# Side-chain swaps in a nanobody against a Roseicella DUF2218 protein

Target, a DUF2218 domain-containing protein from Roseicella: MPAPQSQGAQDQGAPNQEASAEARVPTAMAGRYLTQLCKHFGHRVPTGIEDGRGWIAFQGGGCTLETDGDSLVMRIAAEDAASLARLEEVAASHLQRFAFRETLQIAWQPVG

Starting nanobody, with both chains numbered sequentially: QVQLVESGGGSAQPGGSLRLSCAVSGSGIRIYIMGWFRQAPGKQRELVARIDTGDGITNYADSVKGRFTISRDNGWNTVYLQSNSLKPEDSAVYYCNVLIFNKDIFRFTRYWGQGTQVTVSS

A model of the two together, with the target as the first chain:
């Protein structure tokens, strides 16, 4: 639970409620998982793959997926902390299911 | 550059109405989610209403269901919040919020308006 920010520092319009996170997931199958995630969610929400990079427009936030060597990099920008936590769980749980042949290390780090 | 211009806030009596507007401008962007949040003194910011541009599905906080309606224009550049049957507990700063995908940097970015005050007399 992050401590509340000083209201004086954040009361000039849009309060600092933005929530973003990144997970760098080591796997030789990064490109396959990127495609699987985008295709799976594309049945329910807008998605796309452009130049080997994916995006998913979830309710409450958006996720990009890129490969970087032998890693899958997922980045989420969400409307609030509750949505961020939910989308992290959605992305990670689906990735784990697609990766039935390996154990993935999925750790989210706050961005900014 | 992305710009959000909010309008329509102000004072109302209980039972009254206000219509909030938020106009979004910018190039090279695609808007996926538009919505309104509010924050009363001493409280955390809460979602009021959201509309998804793809399927038009709306979501409302339980406290405003049946009284508030979110809508957008056909061009998806302006979002509205029609706020009816206002109560003193609706008094808050209302913030427009949009989720935009910027293809040039390949990122989703969230933009917030400056906020507009809604005050309902007690």
């Amino acid at each position: 639970m992050p401590a509340p920010q000083s209201q004086g520092a954040q009361d000039q319009g849009a309060p600092n409620q933005e929530a973003s996170a990144e997970a760098r997931v080591p796997t030789a199958m990064a490109g396959r998982y990127l495609t699987q995630l985008c295709k799976h969610f594309g049945h329910r929400v807008p998605t796309g793959i452009e130049d080997g990079r994916g995006w998913i427009a979830f309710q409450g936030g958006g996720c990009t997926l890129e490969t970087d060597g032998d890693s899958l990099v997922m980045r989420i920008a969400a409307e609030d902390a509750a949505s961020l936590a939910r989308l992290e769980e959605v992305a990670a749980s689906h990735l784990q299911r697609f990766a039935f042949r390996e154990t993935l290390q999925i750790a989210w780090q706050p961005v900014g | 550059q992305v710009q959000l211009v909010e309008s329509g806030g102000g004072s109302a009596q209980p039972g009254g109405s206000l219509r909030l507007s938020c106009a979004v401008s910018g190039s090279g962007i695609r808007i996926y989610i538009m919505g309104w949040f509010r924050q009363a003194p001493g409280k955390q910011r809460e979602l009021v209403a959201r509309i998804d541009t793809g399927d038009g599905i709306t979501n409302y906080a339980d406290s405003v269901k049946g009284r508030f309606t979110i809508s957008r224009d056909n061009g998806w550049n302006t979002v509205y919040l029609q706020s009816n049957s206002l109560k003193p507990e609706d008094s808050a700063v209302y913030y427009c919020n949009v989720l935009i995908f910027n293809k040039d940097i390949f990122r989703f970015t969230r933009y917030w308006g400056q906020g507009t005050q809604v005050t309902v007399s007690s």

All structures and outcomes here come from computed models of the complex, not from measurements.

## The CDR2 and CDR3 contacts

What do the binder swaps D52E in CDR2 and R110F in CDR3 do?

Result: They are predicted to stabilize the complex, and both carry forward. E52 trades a hydrogen bond to target Q59 for one to the backbone of target G60. F110 gives up arginine's hydrogen bond to target A78 but spreads over E18, A77, A78 and E79, while binder W112 gains a hydrogen bond to E18. The ring may cover this patch better, though either swap could be responsible.

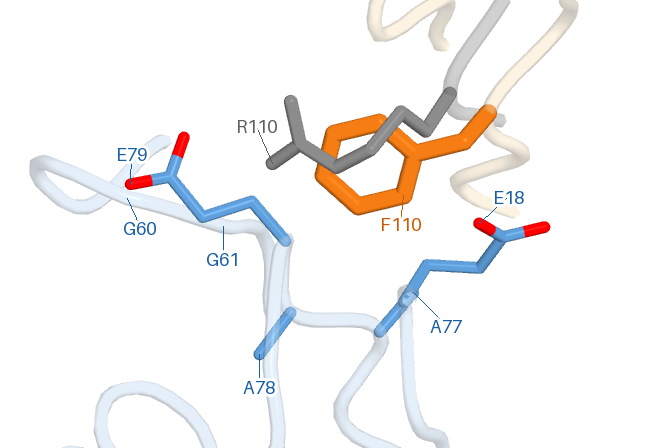
R110F near target E18 and A77–E79, with the old side chain gray, the new one orange and target residues blue. Each close-up shows one of several predicted models, with close polar atoms joined by dashes; the text goes by what most predictions agree on, which may be fewer bonds.

How does CDR3 fare with L99I, F106L and F108L?

Result: The variant ranks far worse and has no reliable pose. L99 had touched target G61, while F106 and F108 lay across the target strands carrying W55 and T64. Leucine is hydrophobic too, but probably cannot replace a broad, flat ring there.

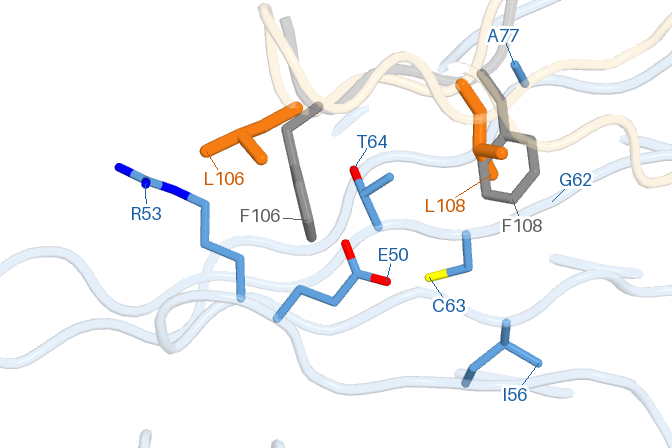
F108L and F106L near target R53, I56 and G62–T64.

What follows from E52N, F101L and F108Y?

Result: This combination is predicted to destabilize the complex. N52 hydrogen-bonds to the backbone of target F58 instead of G60, and L101 still meets target W55. Y108 keeps target G62–T64 but loses W55–A57, and binder F106 also leaves W55. The added hydroxyl may fit poorly between the strands.

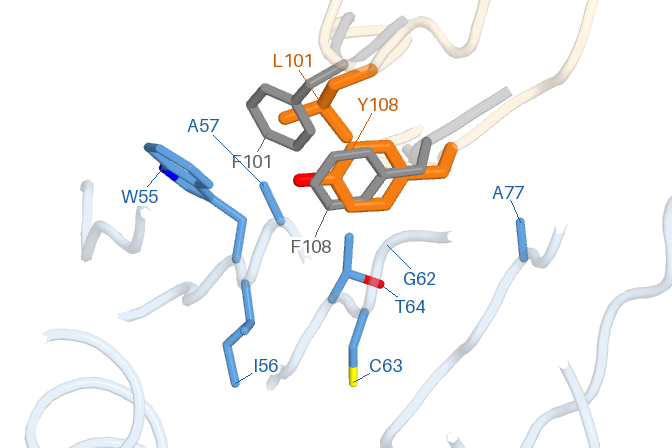
F108Y and F101L near target W55–A57 and G62–T64.

What about I33V in CDR1, together with F106Q and F108Y?

Result: The ranking is far worse, and no trustworthy placement emerges. I33 had touched only target G60, so the likelier cause is added polarity at the two rings covering target W55 and T64.

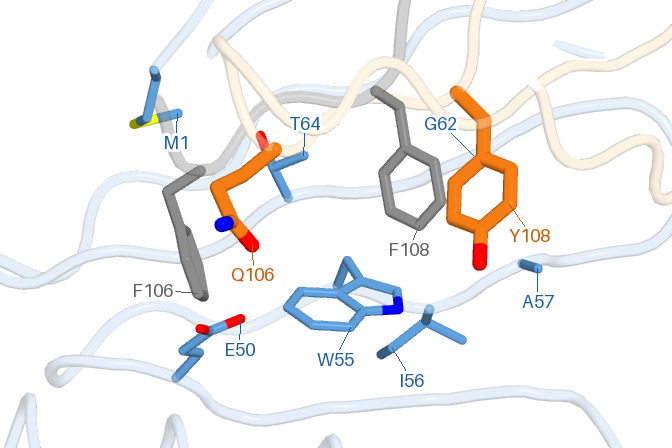
F108Y and F106Q near target W55, A57 and T64.

## Contacts across the three loops

How do Y32L, R50N and F110W change the picture?

Result: The variant ranks worse. L32 keeps target A57 but drops P46 and W55, and neutral N50 loses the salt bridge to target E79. W110 gains target G60 and a backbone hydrogen bond to E18, but leaves A77, and binder W112 loses its bond to E18. Together, these losses may outweigh the gains.

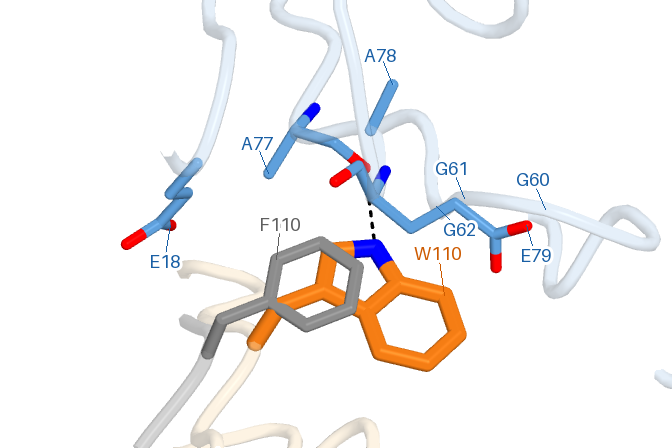
F110W near target E18, G60 and A77–E79.

What happens with Y32F, F101M and F108G?

Result: The swaps are predicted to destabilize the complex. F32 trades target P46 and A57 for G62, and M101 only grazes target W55 and T64. Glycine removes the ring at 108 that spanned both strands, probably leaving a gap that new contacts elsewhere cannot offset.

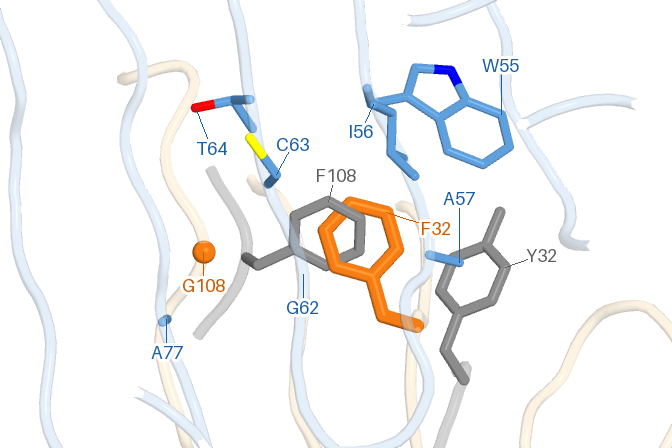
F108G and Y32F near target W55–A57 and G62–T64.

Where do R30K, L99F and K103R leave the design?

Result: This variant ranks better and becomes the best design so far. F99 extends leucine's contact with target G61 to G62 and A77, plausibly because glycines leave backbone exposed for a ring to rest on. The salt bridge to target E50 changes hands: K30 loses it, while R103 makes it where K103 had no stable contact.

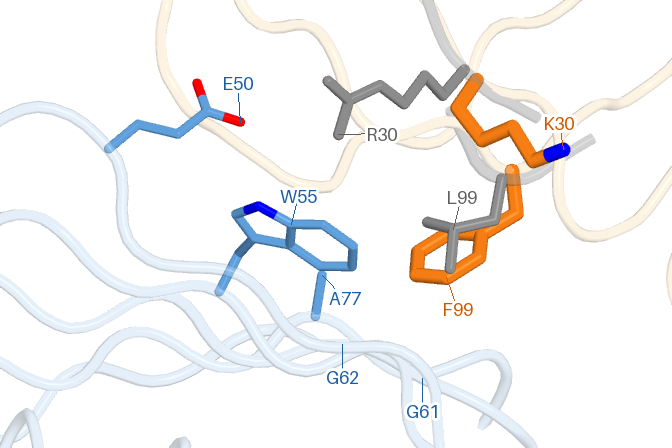
L99F and R30K near target E50, G61, G62 and A77.

What is the effect of Y32I, G54S and F101L?

Result: The trio is predicted to stabilize the complex, and all three swaps are kept. I32 and L101 preserve their predecessors' contacts with target A57 and W55, respectively, so neither spot seems to require a ring. S54, in CDR2, brushes target P46. The pose shifts, bringing binder K30 onto W55 and F99 off target A77, but the contacts do not clearly explain the gain.

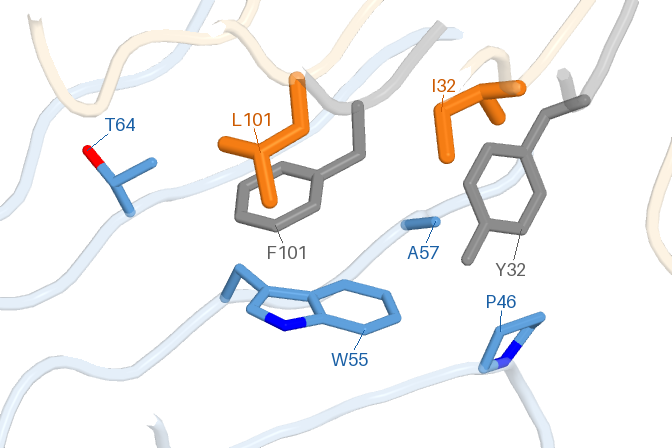
Y32I and F101L near target P46, W55 and A57.

How does CDR1 respond to G28D and I33S?

Result: The ranking is about the same, and neither swap is kept. Although the pose shifts, neither position holds a lasting target contact before or after, which may explain why polar side chains are tolerated.

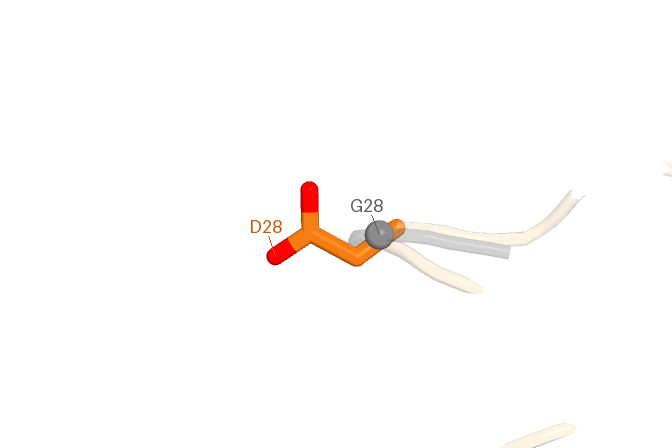
G28D, with no target residue close enough to be drawn.

## CDR3 and its neighbors

What comes of pairing L101W with F110I?

Result: The pair ranks far worse. W101 adds target T64 to its W55 contact, but I110 loses target E18 and A77 and only skims D11, A78 and E79. In the shifted pose, binder R107 loses its salt bridge to target E66. Added bulk at 101 or the missing ring at 110 could be responsible.

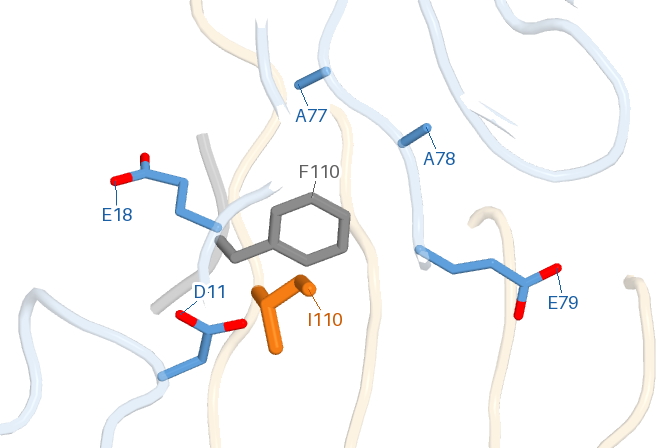
F110I near target D11, E18 and A77–E79.

And if F110I is paired with I32D?

Result: This is predicted to destabilize the complex greatly. Charged D32 abandons the nonpolar target A57, and I110 reaches only target G61 and A78. The pose moves, and binder K30 leaves target W55. Both F110I variants cover less of this patch, suggesting that a branched side chain suits it poorly, though neither tests the swap alone.

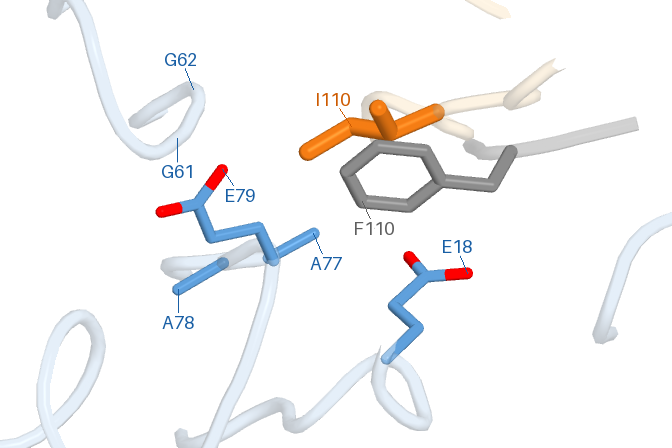
F110I near target E18, G61 and A77–E79.

How do K30N, I32W and R107P fare?

Result: They rank far worse, with no dependable pose. K30 and I32 had rested on target W55 and A57, while R107 formed a salt bridge with target E66 despite the like charge of target R75 nearby. Proline cannot make that bridge and may distort CDR3 between its two central rings.

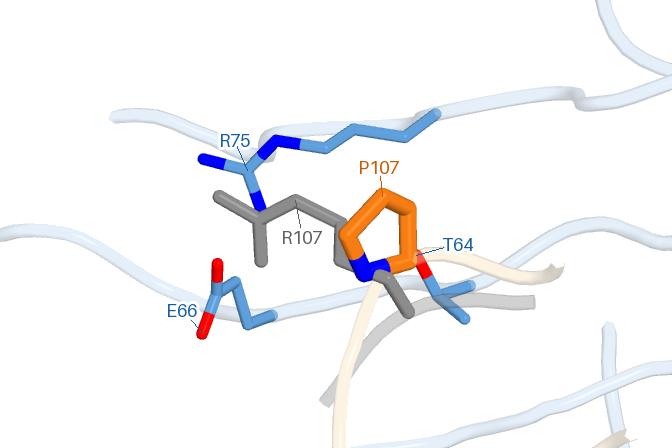
R107P near target T64, E66 and R75.

What do F99T, F106V and F108E do together?

Result: The prediction is a strongly destabilized complex, and the binder's position is uncertain. Three rings that covered the target's R53–A57 and G61–T64 stretches disappear. Smaller side chains probably leave that surface uncovered, and glutamate brings charge to a largely nonpolar spot.

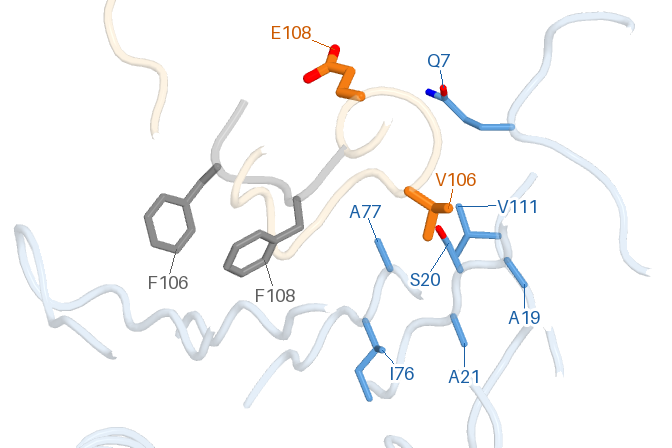
F106V and F108E, overlaid on the earlier design's pose, with target A19–A21, I76 and A77.

How about F99R, R107Q and F110Y?

Result: This variant ranks far worse. R99 hydrogen-bonds to the backbone of target F58 and G61 but leaves G62. Q107 still touches target R75 without bridging to E66, and Y110 loses target A77 as the pose shifts. The new hydrogen bonds apparently cannot repay the lost packing and charge pairing.

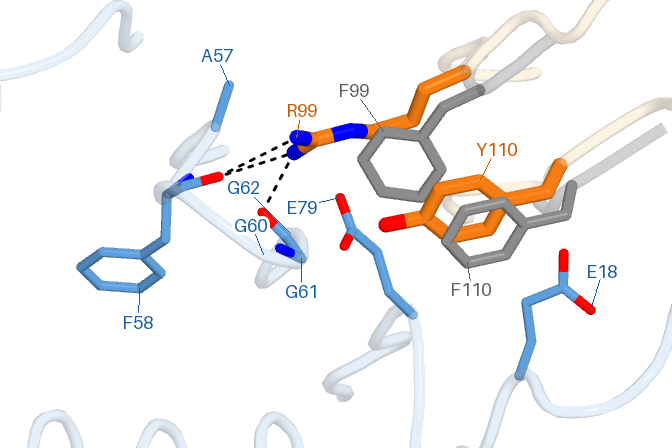
F110Y and F99R near target E18, F58, G61 and E79.

What changes with F99M and F106M?

Result: The two swaps are predicted to destabilize the complex substantially. M99 exchanges target G62 for A57. M106 keeps target R53, W55 and T64 and adds a backbone hydrogen bond to T64, but loses G54 and E66. The pose shifts and binder R107 loses its salt bridge, suggesting that flexible chains position the loop less well than rigid rings.

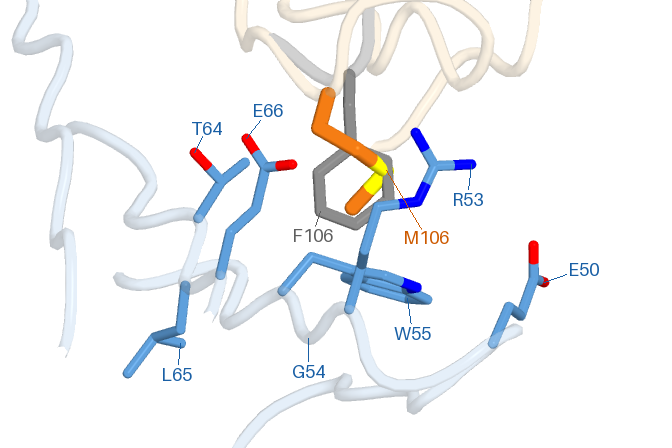
F106M near target R53–W55 and T64–E66.

What is the outcome of S54Y, R107D and F108D?

Result: The design ranks far worse and yields no credible pose. S54 had only brushed target P46, so the aspartates are the likelier cause. D107 would put a negative charge by target E66, and D108 replaces the ring spanning the target strands with a short, charged group.

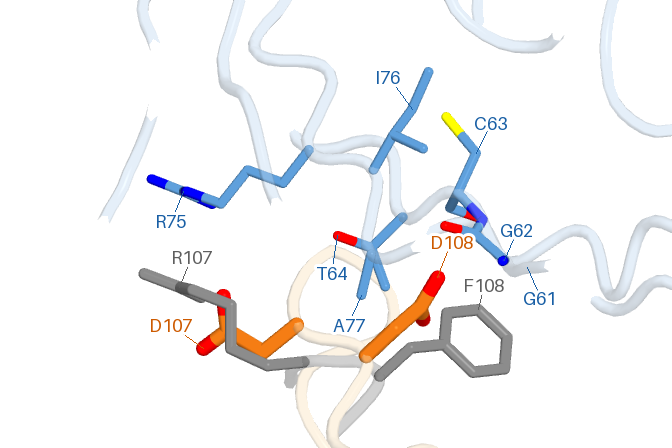
F108D and R107D, overlaid on the earlier design's pose, with target G61–T64 and R75.

How does the complex respond to S54N, F99H and L101I?

Result: It is predicted to be much less stable. N54 still grazes target P46 and I101 still meets target W55, but H99 leaves target G61 and G62 to hydrogen-bond with E79. In the altered pose, binder F110 loses E79 and R107 loses its bridge to target E66. The polar ring may draw the loop out of place.

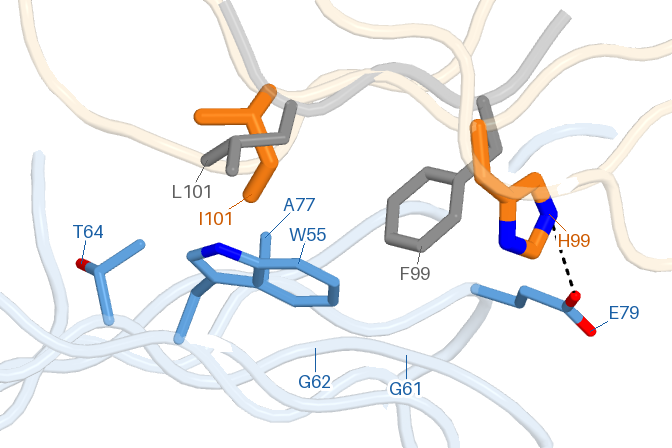
F99H and L101I near target W55, G61, G62 and E79.

What do F99W, T109I and F110L produce?

Result: The variant ranks worse. W99 leaves target G62 and spreads onto A77–E79, while L110 retains only E79 and I109 loses threonine's faint contact with target Q7. The pose shifts, and binder W112 loses its hydrogen bond to target E18. The larger ring seems to replace only part of what F110 supplied.

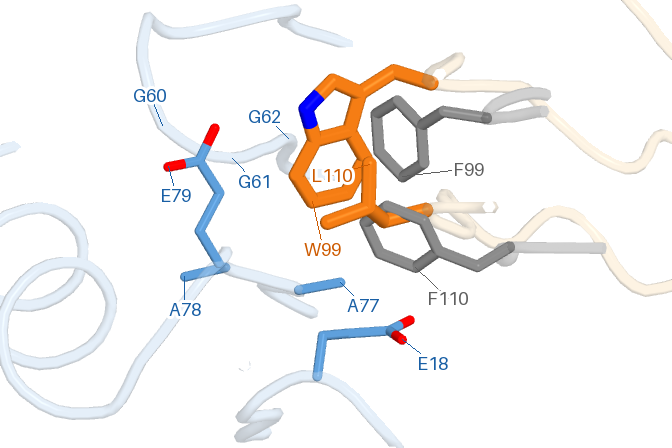
F99W and F110L near target E18, G61 and A77–E79.

What happens with F108Y, T109Q and F110H?

Result: These swaps are predicted to destabilize the complex severely, leaving its arrangement unresolved. T109 had scarcely reached target Q7, whereas F108 covered the strands and F110 the patch around target A78. Making both rings more polar probably matters most.

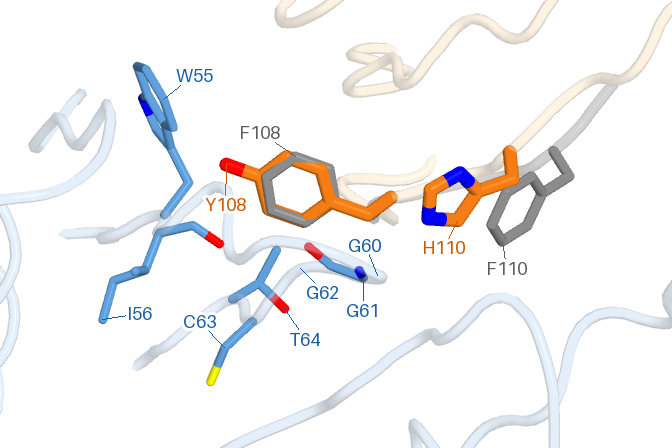
F108Y and F110H near target W55, I56 and G60–T64.

## The whole interface

The best design overall combines R30K, Y32I, D52E, G54S, L99F, F101L, K103R and R110F. It ranks far better than the start, and its interface is predicted with confidence.

Final nanobody: QVQLVESGGGSAQPGGSLRLSCAVSGSGIKIIIMGWFRQAPGKQRELVARIETSDGITNYADSVKGRFTISRDNGWNTVYLQSNSLKPEDSAVYYCNVFILNRDIFRFTFYWGQGTQVTVSS

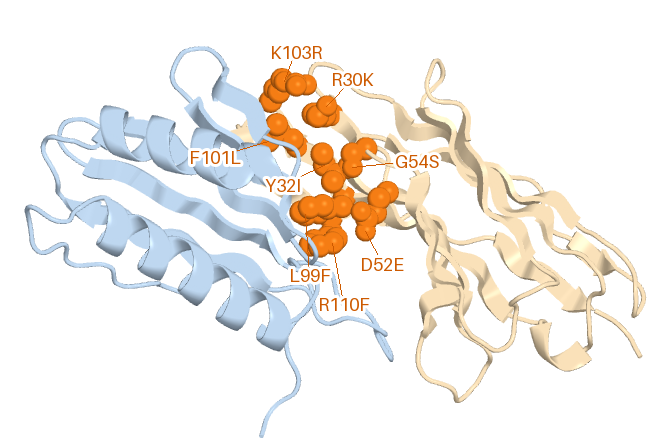
The final complex, with the target pale blue, the binder pale orange and side chains that differ from the start as orange spheres.

What does this target want from a binder? The predictions favor four phenylalanines in CDR3. F106 covers target R53–W55, T64 and E66, and F108 spans target W55–A57 and G62–T64. F99 rests on target G61 and G62, and F110 on target E18 and A77–E79.

Around these rings, the models favor positive charges facing the target's glutamates: binder R50 with E79, R103 with E50 and R107 with E66. Framework W112 adds a hydrogen bond to target E18. Medium-sized hydrophobic side chains suffice at binder 32 and 101, against target A57 and W55, while binder 28 and 33 appear to tolerate polar ones.

The predictions argue against replacing the four rings with smaller, flexible, polar or charged side chains, and against removing the arginines at 50 and 107. Even variants with tyrosine or tryptophan in place of one of these rings rank worse. Because the swaps always come in groups, these preferences are inferences from recurring patterns.